# Editing a helical minibinder against an archaeal S1 domain

A phenylalanine on a target loop lay at the heart of the site, with a tryptophan and a partly charged strand surface nearby. The target was the S1 motif domain of translation initiation factor 2 subunit alpha from Thermoplasma acidophilum.

Target sequence: GDLVVVKITEVKNFGANGVLEEYPGVEGYIHISEVATGWVKHIRSYLREGQRVVCKVIGVNPERKVVDLSLK

Starting 77-residue minibinder: SGRVRALARRKIQELADRIGSFADAYELKKATSDVAEEVLAQAKRDGLSEDEIDSIGRSMNNSFVALIRLHHRIQAQ

Predicted starting complex, target first:
Amino acid sequence: GDLVVVKITEVKNFGANGVLEEYPGVEGYIHISEVATGWVKHIRSYLREGQRVVCKVIGVNPERKVVDLSLK
Amino acid sequence: SGRVRALARRKIQELADRIGSFADAYELKKATSDVAEEVLAQAKRDGLSEDEIDSIGRSMNNSFVALIRLHHRIQAQ
């Protein structure tokens, strides 16, 4: 569960993509269930493209250079 | 509203049927997001109210969380 800074690149209704600026080439994904406790009606109330957020790494696939991220 | 909920159920069942094919939680979570985008786009095309769309979204997320937990158990075996 390391903390990383993620720049949000795309916000969808049920998740957001981002890049880990500290680790070039590594991308991350924040599923809506990891944005806040409980049901998140409007994800854009929490995340916007271009925003930098601190996330916890909760999963890693090193072969594909992707990480599973949480704001909780 | 019945048609959209049936679509959601069918798409979620498809994920469940191939639950073992997802390499990690990242892949499964991306797939659930794709399902949600498809279902919610259909809900908007069908003219469902904001309250109905919210209800469907909450229901889908409950199912997605259940699938994510199931996948985690399978990966741990």

All structures and binding outcomes here were predictions, with no experiment behind them.

In the starting model, binder A36 and L40 on helix 2 and M60, N61 and F64 on helix 3 surrounded that phenylalanine, target F14. Helix 3 also met target W39, while helix 2 crossed target Y29, H31 and D68.

## Mutant 1

The edit Y to R at position 26 made predicted binding far weaker than for the starting design. The helix 2 tyrosine had rested against target Y29 and V66, and the mutant could not be placed reliably. Losing the ring may have removed support that this version of the interface needed.

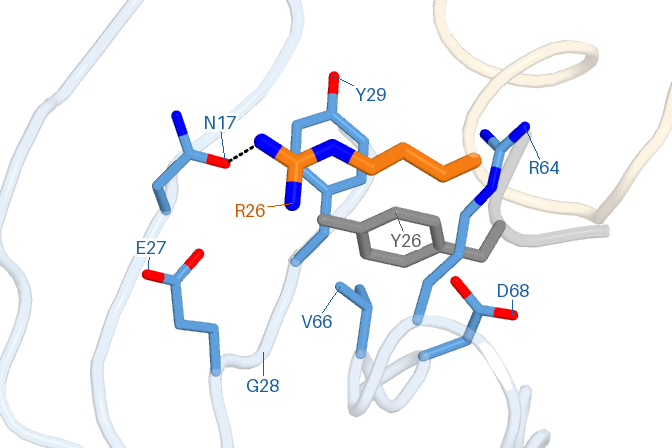
Y to R at position 26, with the old side chain gray, the new one orange and target residues, including Y29, R64 and V66, blue. Only one of the repeated predictions is pictured each time, with dashes for its possible hydrogen bonds; the text goes by what most predictions agree on, which may be fewer bonds.

## Mutant 2

Together, E to F at position 27, K to L at position 29 and G to F at position 57 were predicted to destabilize the complex severely. No dependable pose emerged. Hydrophobic side chains could not replace the salt bridges from binder E27 to target R64 and binder K29 to target D68, though bulk at 57 may also have mattered.

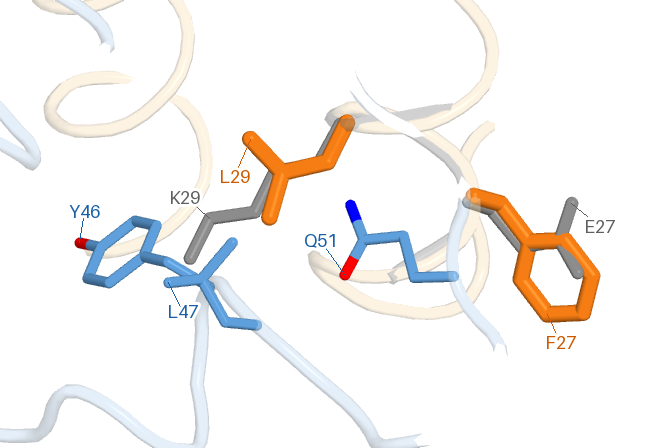
E to F at position 27 and K to L at position 29, with the old binder overlaid on the new pose near target Y46, L47 and Q51.

## Mutant 3

With G to R at position 57, predicted affinity decreased sharply. This helix 3 glycine had only grazed target F14 and W39, and arginine left the binder's placement uncertain. A long, charged side chain probably fitted poorly beside those rings.

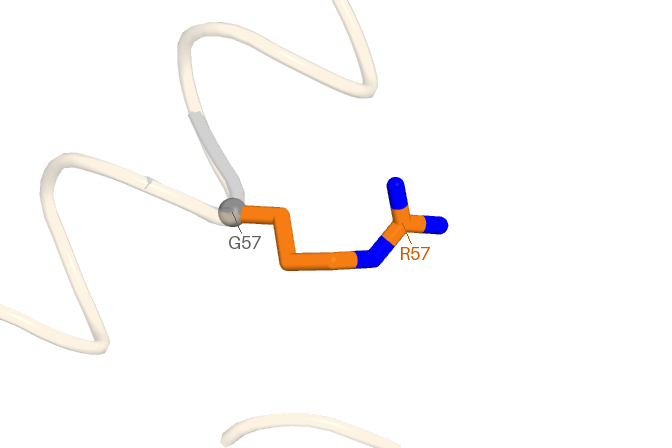
G to R at position 57, with the old binder overlaid on the new pose.

## Mutant 4

Combining Y to R at position 26 with N to Y at position 61 improved predicted binding, and this mutant became the current lead. Binder Y61 kept the asparagine's contacts with target F14 and W39, reached target I32, S33 and G38, and hydrogen-bonded to the G38 backbone. Binder R26 lay against target V66 and D68, near the like charge of target R64. Binder K29 also gained a salt bridge to target E34, and binder S33 met target F14.

Since R26 alone had hurt, the broader ring contact at 61 was the likelier source of the gain.

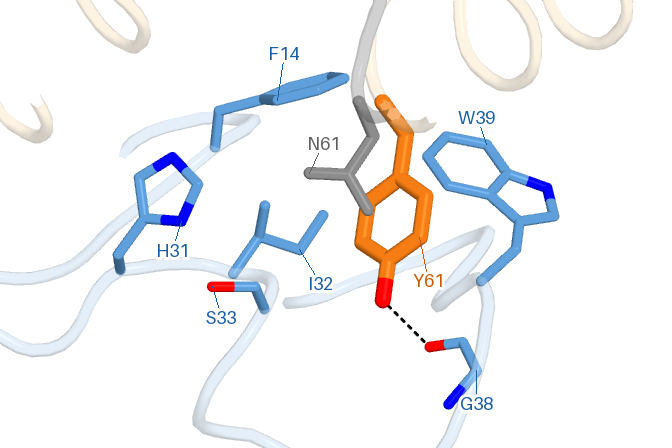
N to Y at position 61, among target F14, I32, S33, G38 and W39.

## Mutant 5

Predicted binding was stronger after S to A at position 33, which was carried forward. This helix 2 position lost its hydrogen bond to target Y29 but stayed against target F14. Alanine favors helices and has no hydroxyl to desolvate, either of which could have outweighed the lost bond.

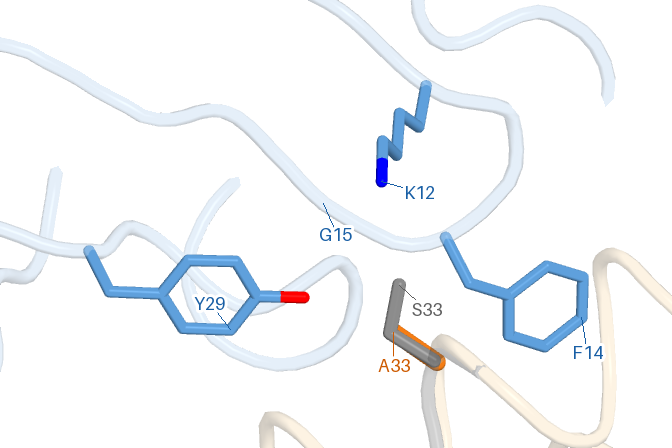
S to A at position 33, near target F14 and Y29.

## Mutant 6

The edits A to E at position 23, G to A at position 57 and R to K at position 58 were expected to hurt binding greatly. In the current lead, loop residue A23 had no lasting contact, G57 skimmed target F14 and W39, and R58 leaned on W39. The mutant gave no trustworthy pose from which to assign a cause.

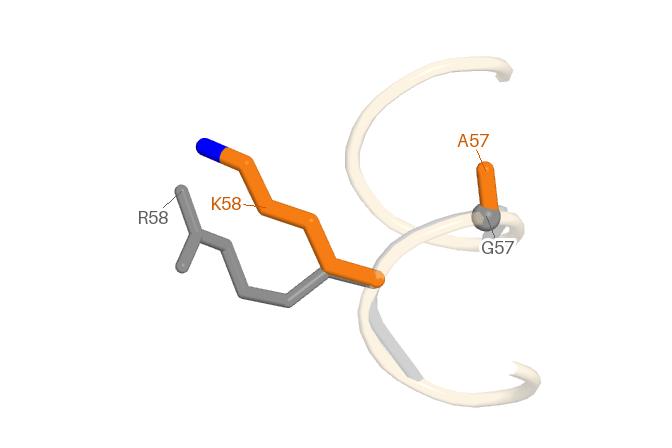
G to A at position 57 and R to K at position 58, with the old binder overlaid on the new pose.

## Mutant 7

With A to E at position 23, G to A at position 57 and Y to F at position 61, predicted affinity increased, and all three edits entered the current lead. Binder E23 brushed target N61 and R64, and the A57 methyl group settled against target F14 and W39. Binder F61 kept the tyrosine's packing partners without its hydrogen bond. A snugger hydrophobic cluster was a plausible explanation.

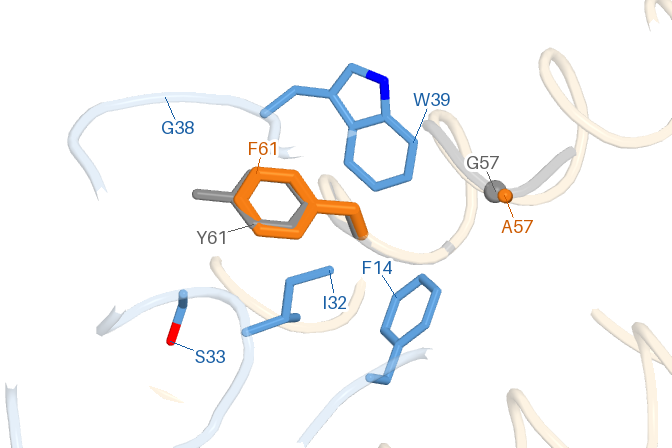
Y to F at position 61 and G to A at position 57, near target F14, I32 and W39.

## Mutant 8

Pairing I to V at position 12 with F to Y at position 61 greatly reduced predicted binding. Binder I12, on helix 1, had no stable target contact, whereas F61 had been central to the interface. The resulting model was too uncertain to separate their effects.

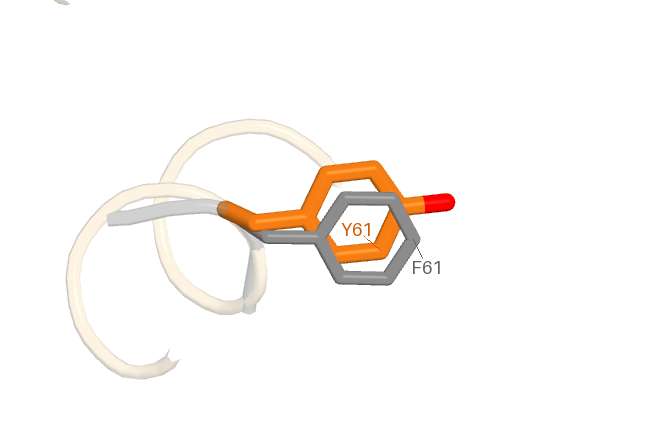
F to Y at position 61, with the old binder overlaid on the new pose.

## Mutant 9

On its own, F to Y at position 61 made predicted binding much weaker. One added hydroxyl cost the binder its well-defined pose. Tyrosine had served alongside A23 and G57, so the preference apparently depended on context, perhaps because A57 left the ring less room to adjust. This sequence was also mutant 6 without K58, so that earlier loss need not have come from lysine.

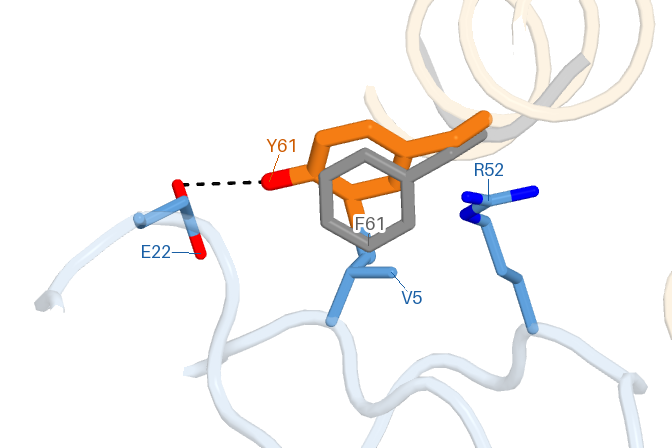
F to Y at position 61, with the old binder overlaid on the new pose near target V5, E22 and R52.

## Mutant 10

The edit K to F at position 30 was predicted to destabilize the complex. On helix 2, the ring retained contact with target Y29 and reached V66, but gave up lysine's hydrogen bond to target N17. Binder R26 also lost its packing against target Y29 and D68. This spot seemed to suit a long side chain with a polar tip.

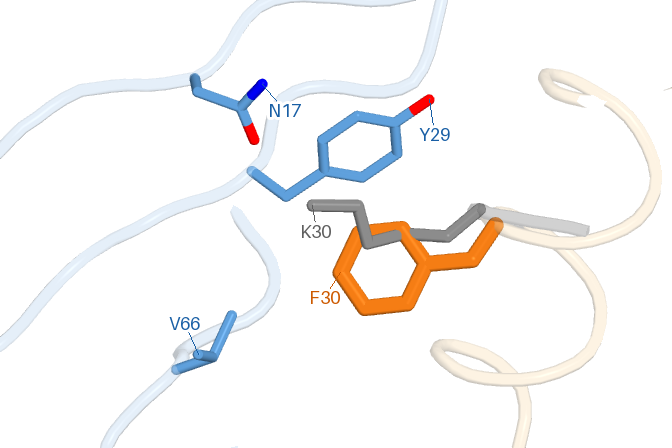
K to F at position 30, near target N17, Y29 and V66.

## Mutant 11

Predicted affinity decreased steeply with F to Y at position 61 and A to S at position 76. No credible docking was found. Binder A76, near the end of helix 3, had made no persistent contact, and Y61 alone had already produced such a loss.

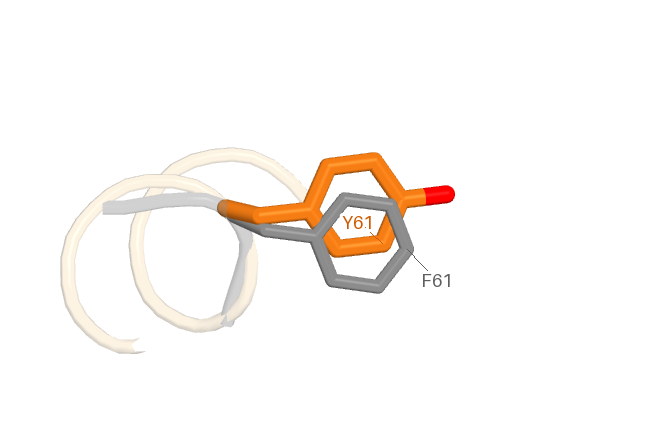
F to Y at position 61, with the old binder superimposed on the new pose.

## Mutant 12

Changing R to E at position 69 was expected to hurt binding badly. This helix 3 arginine had no regular target partner and the mutant's pose was unresolved, so contacts did not explain the result.

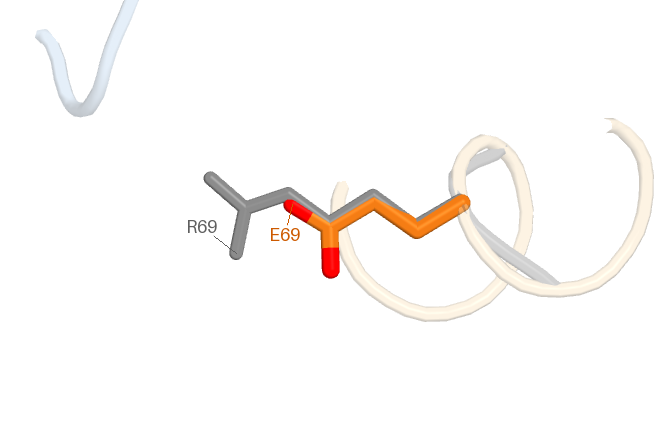
R to E at position 69, with the old binder overlaid on the new pose.

## Mutant 13

After F to L at position 61, predicted binding was far weaker. The binder had no reliable placement. Leucine is hydrophobic but smaller and not flat, and probably could not span target F14, I32 and W39 as the ring had.

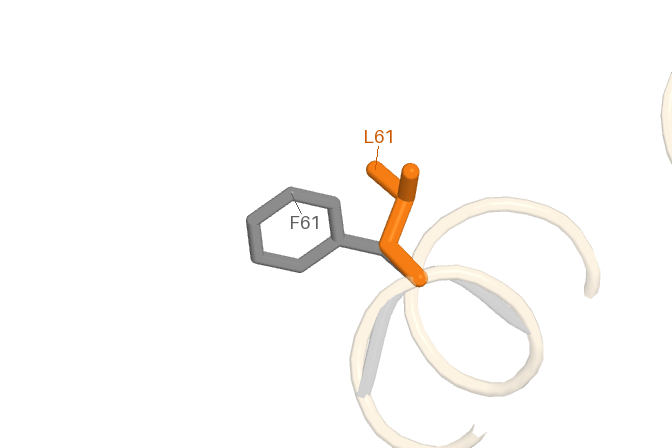
F to L at position 61, with the old binder overlaid on the new pose.

## Mutant 14

The pair D to E at position 24 and R to E at position 58 sharply reduced predicted binding. Binder loop residue D24 had only glanced off target N61, while R58 had lain against target W39. Glutamate generally suits an indole face less well than arginine does, but an uncertain pose and two edits left that explanation tentative.

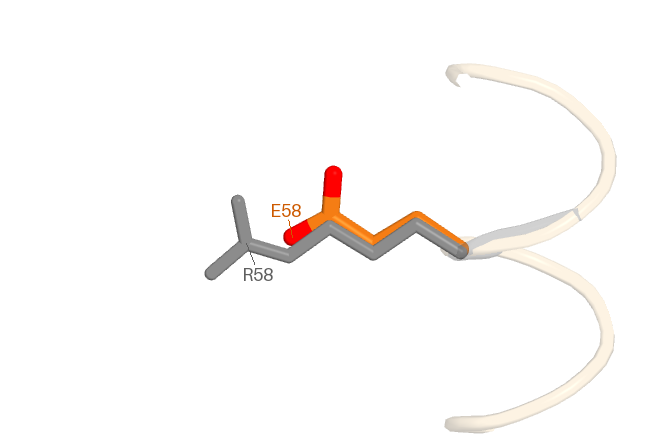
R to E at position 58, with the old binder overlaid on the new pose.

## Mutant 15

Together, G to E at position 20, S to A at position 55 and F to Y at position 61 were predicted to destabilize the complex greatly. No convincing arrangement formed. Neither binder G20 on helix 1 nor S55 on helix 3 had steadily engaged the target, and Y61 could have accounted for the loss.

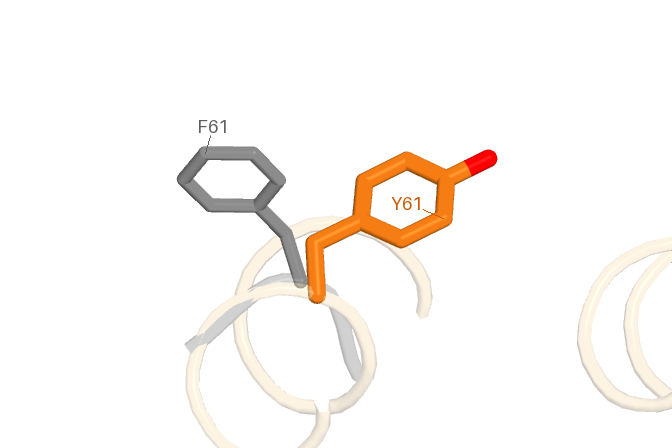
F to Y at position 61, with the old binder aligned to the new pose.

## Mutant 16

With K to E at position 44 and R to A at position 45, predicted binding improved, making this the current lead. Neither helix 2 position held a target contact before or after, so direct contacts offered no explanation. The binder's reduced positive charge may have contributed.

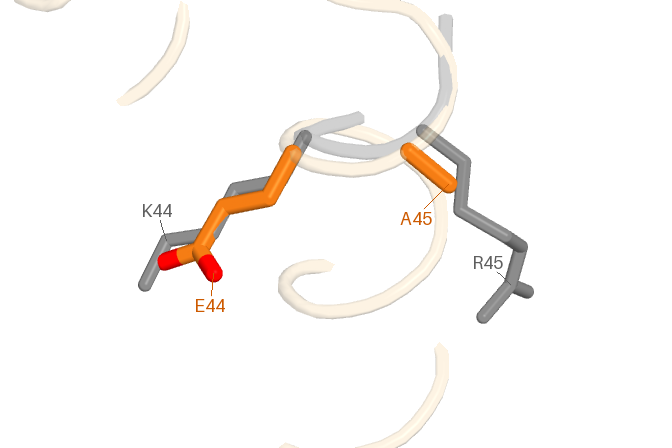
K to E at position 44 and R to A at position 45, with no target residue close enough to draw.

## Mutant 17

In this background, F to Y at position 61 made predicted binding much weaker. Yet the tyrosine kept the ring's contacts and hydrogen-bonded to the target G38 backbone. The contacts did not account for the loss, and an extra hydrogen bond was evidently no guarantee of a gain.

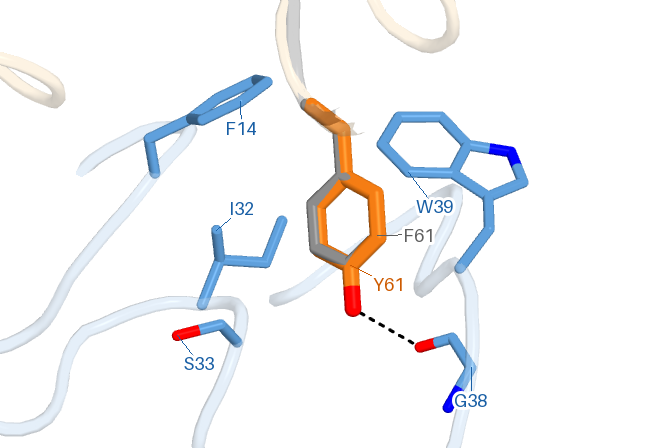
F to Y at position 61, among target F14, I32, S33, G38 and W39.

## The final design and what the predictions favored

Mutant 16 was best overall, with far stronger predicted binding than the start and a confidently modelled interface. It carried the new residues E23, R26, A33, E44, A45, A57 and F61.

Final sequence: SGRVRALARRKIQELADRIGSFEDARELKKATADVAEEVLAQAEADGLSEDEIDSIARSMFNSFVALIRLHHRIQAQ

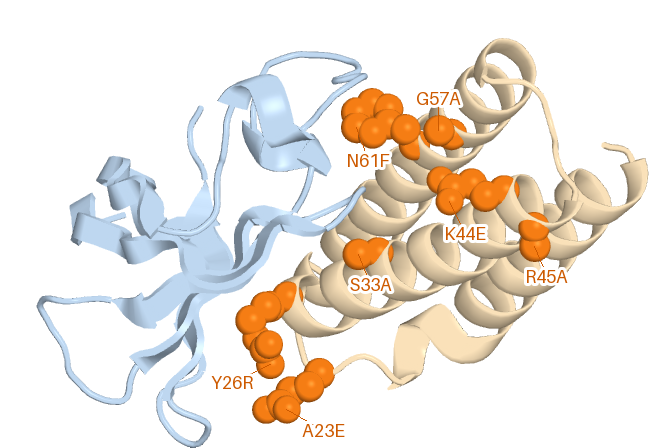
The final complex, with the target pale blue, the binder pale orange and side chains that differ from the start as orange spheres.

The predictions favored a close hydrophobic fit around target F14 and W39: alanine at binder positions 33 and 57 and phenylalanine at 61, supported by A36, L40, R58 and F64.

Around that core, the favored design offered polar partners. Binder K29 formed salt bridges with target E34 and D68, binder E23 with target R64, and binder D54 with target K41. Binder K30, T32 and E37 hydrogen-bonded to target N17, H31 and N13, respectively. Of these, only K30 was tested alone.

The predictions disfavored arginine at binder position 57, phenylalanine at 30, glutamate at 69 and leucine at 61, as well as tyrosine at 61 once E23 and A57 were present. Arginine at 26 was tolerated only in designs with an aromatic ring at 61.